The target is an AlpA family phage regulatory protein from Betaproteobacteria, possibly a single domain of it. Its binding site spans helices, strands and loops, mixing hydrophobic side chains with polar and charged ones.

Target sequence: MTNPKRLYVTLEEAAEIVSLSASTVQELVRKKDFPAPRMLSGRRVGWLLREVEEWAESRPLSDLLPPPNTGAKKPRFSGSKPVSQDDRQGA

The starting design is a helical minibinder of 86 residues: PSIEEMRRRLRELARRGDERALDVAFELFNRIFRELERAGVADESDAAYFLVLLAMAGELGDERALRDMIELIESLLAKVRRVRNQ

Predicted starting complex, target first:
Amino acid sequence: MTNPKRLYVTLEEAAEIVSLSASTVQELVRKKDFPAPRMLSGRRVGWLLREVEEWAESRPLSDLLPPPNTGAKKPRFSGSKPVSQDDRQGA
Amino acid sequence: PSIEEMRRRLRELARRGDERALDVAFELFNRIFRELERAGVADESDAAYFLVLLAMAGELGDERALRDMIELIESLLAKVRRVRNQ
């Protein structure tokens, strides 16, 4: 995020980044549970990428009572723990 | 142009599918929202909601979003009128 590749994202980009539909993002904005968009120029609207990322990082960890975890993705995912702290260890 | 003239223009442009409806909706929303601000009853979440609807309608061509924008505008205009009748 430190390079100048992007400061703002469109609605579709924001939704894609967080793996939700645009309609879901709209609902979250209406409920004040997603960063508010900003007016860029004229009627162009965008979201600060940094705010979208911060929102994503603040999502609660789901812990927990997952569906029967009968192994699903464990092989591949079990190897990624050290690197990710996107995790579950939230606190 | 008056708020009533802009409402008529917005409805006409929206019926025709003219993208200029978005420009009129934006200006009309700003005018109405400023009136609510002056009356001390503006809600910033309405502005955020309007803007995401504007993105859906303009960026994605979502016809439902345009309808929802018009409904929001009408709701806020009714609120302005209630405050004026006080």

All structures and binding effects here are computed, with none measured in the lab. Each variant is made from the template, the best design so far, and compared with it. Replacements always refer to the binder.

## Variant 1: E59Y

Glu59, in the binder's third helix, hydrogen-bonds to the target's Thr10 and to the backbone of Leu11 and Glu12. Tyrosine here is predicted to impair binding severely, and the model finds no reliable complex. A carboxylate is well suited to accepting backbone hydrogen bonds, a job the bulky ring probably cannot take over.

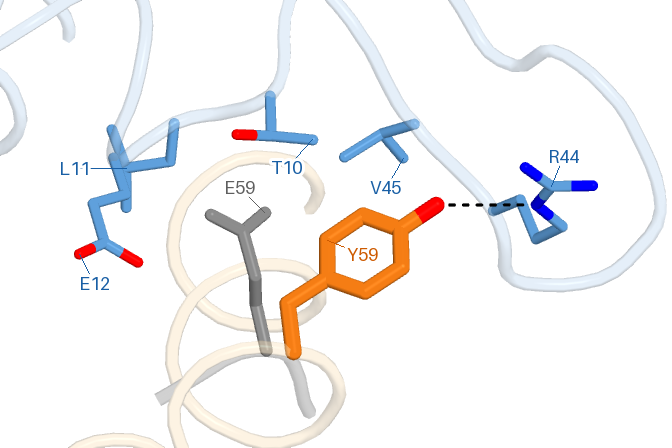
E59Y near the target's Thr10, Leu11 and Glu12, with the old side chain gray, the new one orange and target residues blue. The close-ups each come from a single predicted structure, whose polar contacts are dashed; the text goes by what most predictions agree on, which may be fewer bonds.

## Variant 2: F26H/M56T/L60Y

The binder's Phe26, in helix 2, rests against the target's Met39 and Arg43. In helix 3, Met56 meets the target's Leu11 and Gln26, and Leu60 its Glu12. Predicted binding falls sharply, with no dependable docking. Making all three side chains more polar may weaken the packing, but their effects cannot be separated.

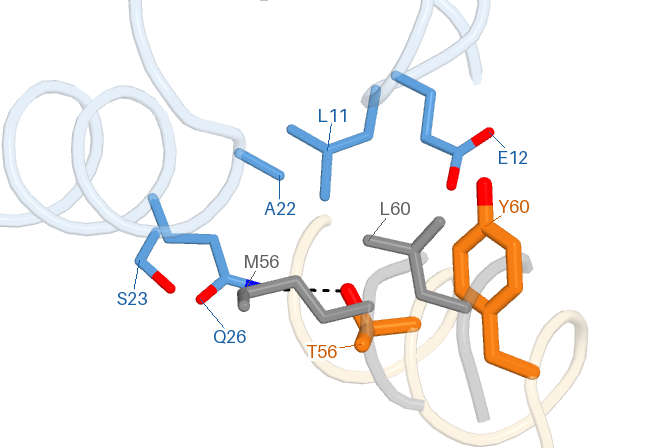
M56T and L60Y with the target's Leu11, Glu12, Ala22 and Gln26.

## Variant 3: D23N/L51Q/L54A

Asp23 in helix 2 forms a salt bridge with the target's Arg43. In helix 3, Leu51 covers the target's Pro37, Met39 and Val45, while Leu54 contacts Arg43 and Val45. The set is predicted to impair binding greatly, leaving the binder's placement uncertain. Lost charge and lost hydrophobic surface could both contribute.

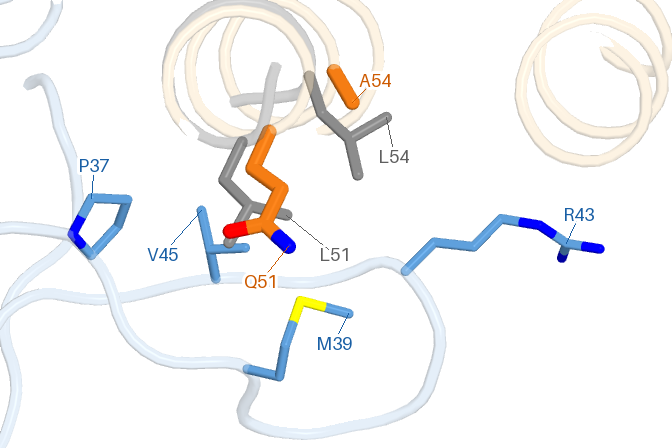
L51Q and L54A beside the target's Pro37, Met39, Arg43 and Val45.

## Variant 4: F26Y/Y49F/E59Q

Alongside Phe26 and Glu59, this changes Tyr49, which lies in helix 3 against the target's Gln26 and Arg30. Conservative as they look, the replacements are predicted to impair binding substantially. Phe49 keeps its neighbors, but Tyr26 loses the target's Arg43, and Gln59 bonds to the target's Val45 backbone in place of its former partners. That switch suggests the binder has shifted.

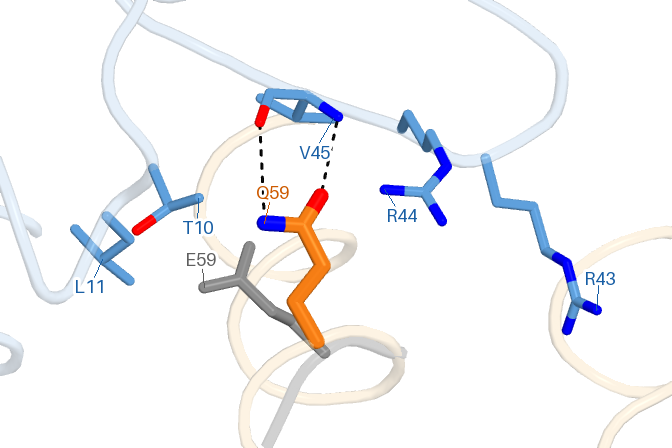
E59Q with the target's Thr10, Leu11 and Val45, the old binder laid onto the new pose.

## Variant 5: A48V/Y49F/L51F

Ala48 in helix 3 only grazes the target's Val29, Ala36 and Pro37, and it changes along with nearby Tyr49 and Leu51. The modelled result is much weaker binding. Val48 gains a firmer contact with Ala36, but Phe51 loses Pro37, and the binder's Leu54 and Ala55 come off the target's Val45. Extra bulk may be propping the helix away.

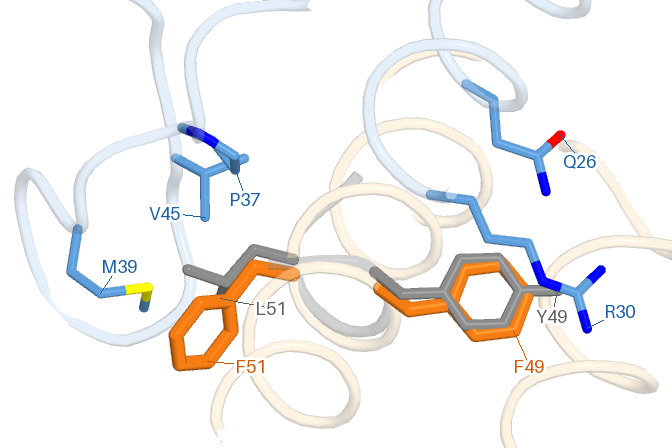
L51F and Y49F with the target's Gln26, Arg30, Pro37, Met39 and Val45.

## Variant 6: E19G/E59R/L60K

Glu19 in helix 2 brushes the target's Arg43, while Glu59 and Leu60 sit by its negatively charged Glu12. This combination is predicted to impair binding heavily, and no credible complex emerges. Positive charges might seem a match for Glu12, but arginine cannot accept Glu59's hydrogen bonds, and glycine may loosen helix 2.

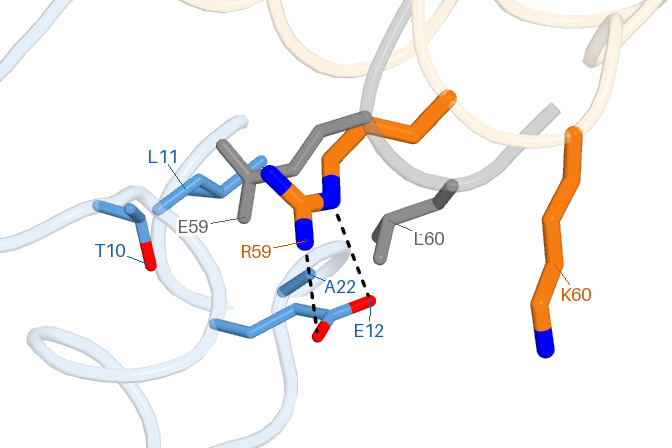
E59R and L60K near the target's Thr10, Leu11 and Glu12.

## Variant 7: L51T

Leu51, seated on the target's Pro37, Met39 and Val45, now changes alone. A large loss of binding is predicted. Threonine touches the same residues, so the contacts alone do not explain it. A shorter, partly polar side chain probably fills this hydrophobic patch less well.

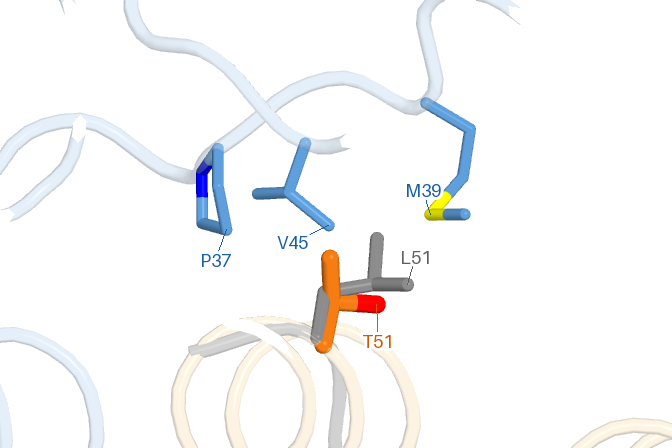
L51T against the target's Pro37, Met39 and Val45.

## Variant 8: L60V

Leu60 leans on the target's Glu12 at the far end of helix 3. Valine is predicted to improve binding, and this variant becomes the template. Val60 keeps the Glu12 contact, while the binder's Ala48 settles against the target's Ala36. The smaller side chain may let the whole helix sit more snugly.

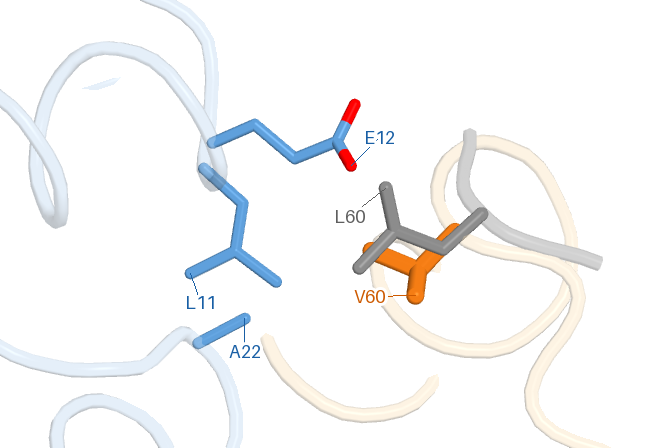
L60V with the target's Leu11, Glu12 and Ala22.

## Variant 9: D23N/E59Y/D68E

Asp23 still pairs with the target's Arg43, Glu59 keeps its hydrogen bonds, and Asp68 in helix 4 skims the target's Gln26. Replacing them is predicted to impair binding markedly, with no trustworthy pose. E59Y had a similar effect alone, so this says little about its companions.

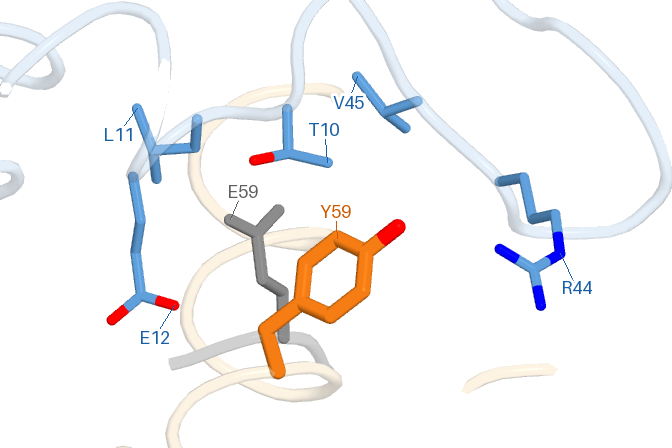
E59Y near the target's Thr10, Leu11 and Glu12, the variant laid onto the earlier design's pose.

## Variant 10: D23E/D43Q/E59L

The binder's Asp43, a loop residue in faint contact with the target's Lys32, changes together with Asp23 and Glu59. Computed binding is far weaker, and the docking is unresolved. Position 23 keeps its charge, but leucine at 59 offers the target's backbone no side-chain hydrogen bond, one plausible cause.

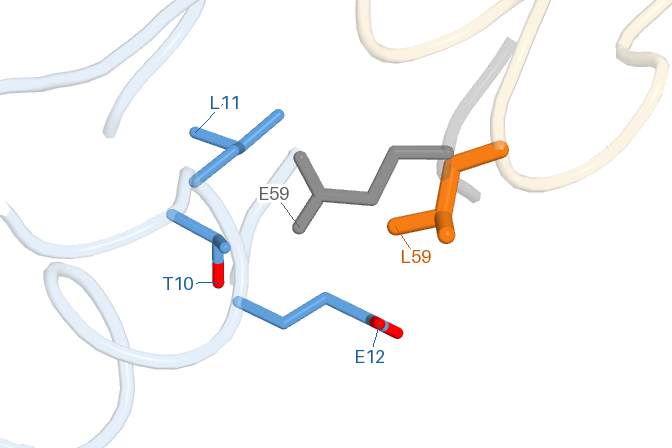
E59L by the target's Thr10, Leu11 and Glu12, the variant laid onto the earlier design's pose.

## Variant 11: L51Y/A55V/E59L

Ala55 sits between Leu51 and Glu59 on helix 3, touching the target's Leu11 and Val45. Changing all three is predicted to impair binding badly, and the model cannot place the binder with confidence. Crowding at 51 and 55 may compound the loss of the carboxylate.

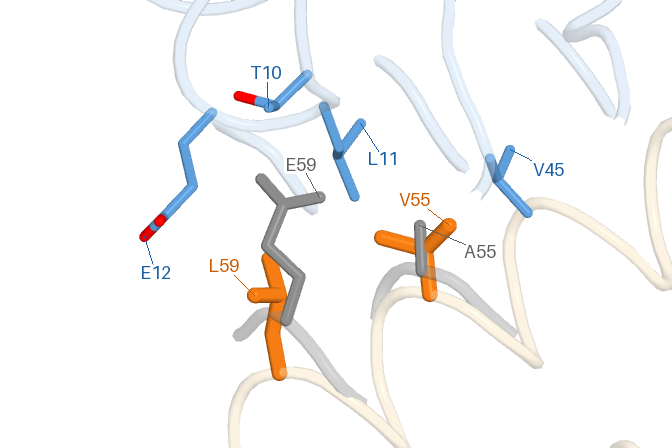
E59L and A55V with the target's Thr10, Leu11, Glu12 and Val45, the variant laid onto the earlier design's pose.

## Variant 12: A78E

Ala78 lies in helix 4 and has no lasting contact with the target. Glutamate is predicted to leave binding essentially unchanged, so the template stays. Glu78 also makes no stable contact, which probably explains why its charge is tolerated.

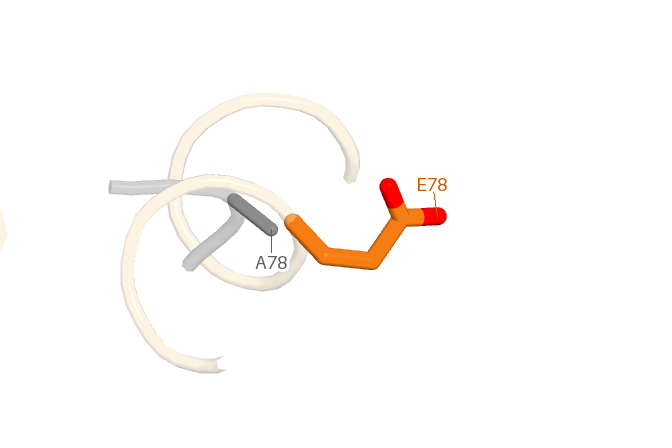
A78E, with no target residue close enough to be drawn.

## Variant 13: D23E/F26L/V60H

In the template, Asp23 pairs with the target's Arg43, Phe26 rests on its Met39, and Val60 meets its Glu12. The prediction is a steep drop in binding. Leu26 reaches both Met39 and Arg43, but Glu23 loses the salt bridge and His60 hardly meets Glu12. Keeping a charge need not preserve an ion pair, since reach matters too.

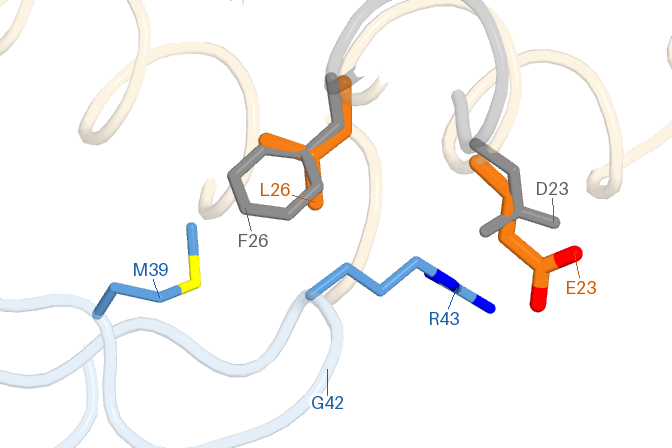
F26L and D23E beside the target's Met39, Gly42 and Arg43.

## Variant 14: L22K/L54M/E59S

Leu22 in helix 2 and Leu54 both flank the target's Arg43, and they change here with Glu59. Together the replacements are predicted to impair binding strongly. Lys22 leaves Arg43, perhaps repelled by it, and Met54 loses the target's Val45. Ser59 hydrogen-bonds to Glu12 but does not reproduce glutamate's network.

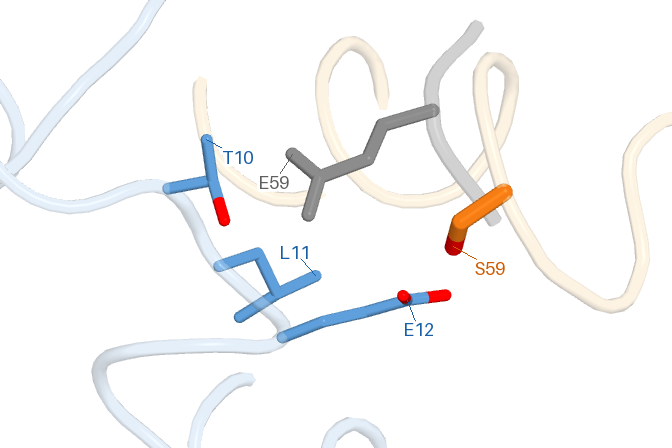
E59S with the target's Thr10, Leu11 and Glu12.

## Variant 15: D43F/L54T/E59A

The binder's Asp43 lies near the target's Lys32, Leu54 spans its Arg43 and Val45, and Glu59 bonds to its backbone. Binding is expected to suffer greatly. Phe43 finds no partner, Thr54 loses Val45, and Ala59 only brushes Glu12. The shorter side chains at 54 and 59 probably leave helix 3 poorly anchored.

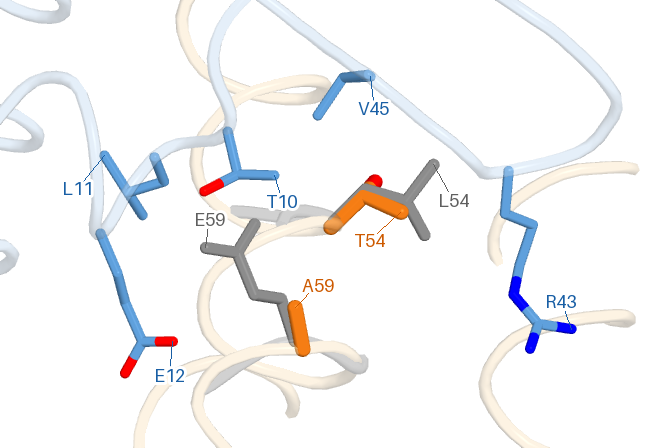
E59A and L54T with the target's Thr10, Leu11, Glu12, Arg43 and Val45.

## Variant 16: Y49W

In the current template, Tyr49 lies along the target's Arg30. Tryptophan is predicted to impair binding by a wide margin. It keeps Arg30 and also reaches the target's Gln26, so the contacts offer no explanation. The larger ring or the missing hydroxyl may be responsible.

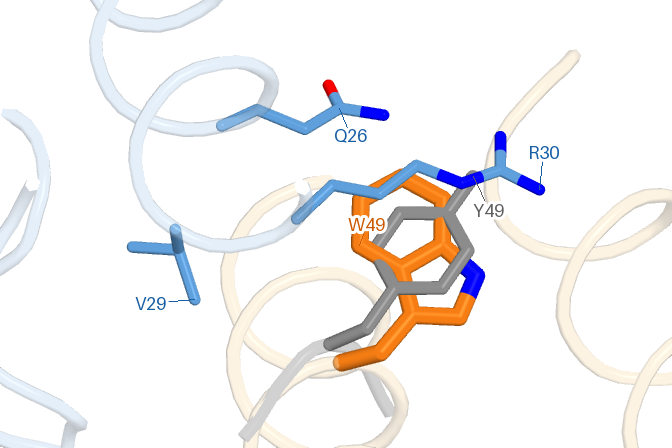
Y49W next to the target's Gln26, Val29 and Arg30.

## Variant 17: E19K/D23N/A48L

Glu19 and Asp23 provide negative charge near the target's Arg43, and Ala48 fits against its Ala36. Predicted binding deteriorates sharply, without a convincing complex. The acidic patch becomes positive and may repel the arginine, while leucine could crowd position 48.

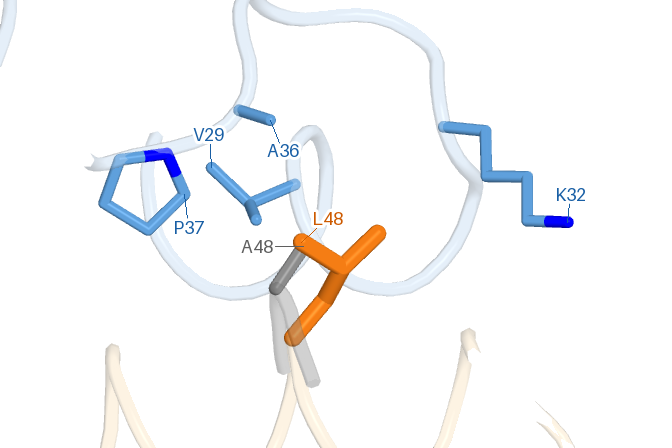
A48L among the target's Val29, Lys32, Ala36 and Pro37.

## Variant 18: D43S/V52A/A78E

Val52 nestles among the target's Leu11, Gln26, Val29 and Trp47 at the center of the site. It changes with the binder's peripheral Asp43 and remote Ala78. The trio is predicted to impair binding severely. Ala52 touches only Pro37 and Trp47, and Glu59 loses its bond to the Glu12 backbone. An underfilled pocket seems likely, as A78E was neutral alone, though D43S may contribute.

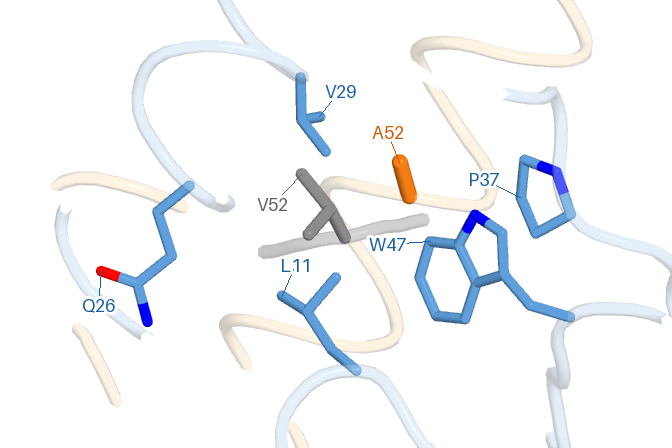
V52A with the target's Leu11, Gln26, Val29, Pro37 and Trp47.

## Variant 19: F26L/L53N/D68E

Phe26 contacts the target's Met39, Leu53 in helix 3 lies against the target's Gln26, and Asp68 just skirts that glutamine. These replacements are predicted to improve binding, giving a new template. Leu26 keeps Met39, Asn53 hydrogen-bonds to Gln26, and Glu68 has no lasting contact.

Elsewhere, the binder's Glu19 gains a backbone hydrogen bond with the target's Arg43 and Leu51 reaches Arg38, although Glu59 loses its bond to Thr10. Pairing two amides is an appealing explanation for the gain, but no replacement was tested alone.

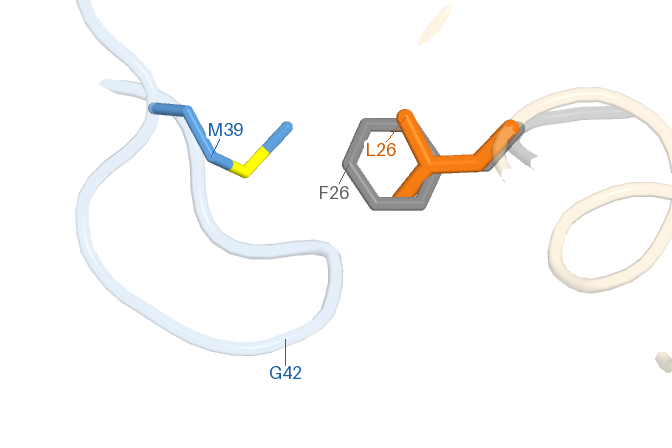
F26L beside the target's Met39 and Gly42.

## The final design

Variant 19 is the best overall, carrying F26L/L53N/L60V/D68E. Its interface is modelled with confidence, and it is predicted to bind far better than the starting design.

Final sequence: PSIEEMRRRLRELARRGDERALDVALELFNRIFRELERAGVADESDAAYFLVNLAMAGEVGDERALREMIELIESLLAKVRRVRNQ

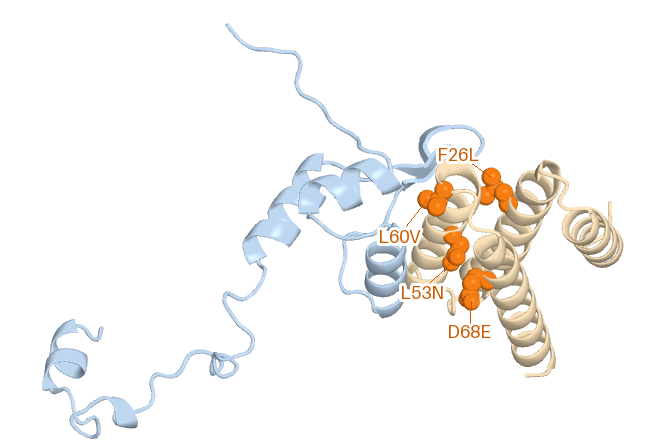
The final complex, with the target pale blue, the binder pale orange and side chains that differ from the start as orange spheres.

## What the target wants

The predictions favor a closely fitted hydrophobic face on helix 3. Leu51 covers the target's Pro37, Met39 and Val45, Val52 fills the pocket by Leu11, Val29 and Trp47, and Leu54, Ala55 and Met56 complete the surface. Small Ala48 and Val60 suit the ends, with Tyr49 along the target's Arg30.

The favored polar groups are Glu59 at the target's Leu11 and Glu12 backbone, and Asn53 facing its Gln26. Every variant lacking Glu59 scores far worse, although only tyrosine was tested alone. On helix 2, acidic Glu19 and Asp23 form salt bridges with the target's Arg43, while Leu22 rests against that arginine and Leu26 against Met39.

The predictions argue against replacing Glu59, putting threonine at 51 or putting tryptophan at 49. More tentatively, because the evidence comes from combined replacements, they disfavor added bulk at 48, 51, 55 or 60, smaller side chains at 52 or 54, and positive charge near the target's Arg43.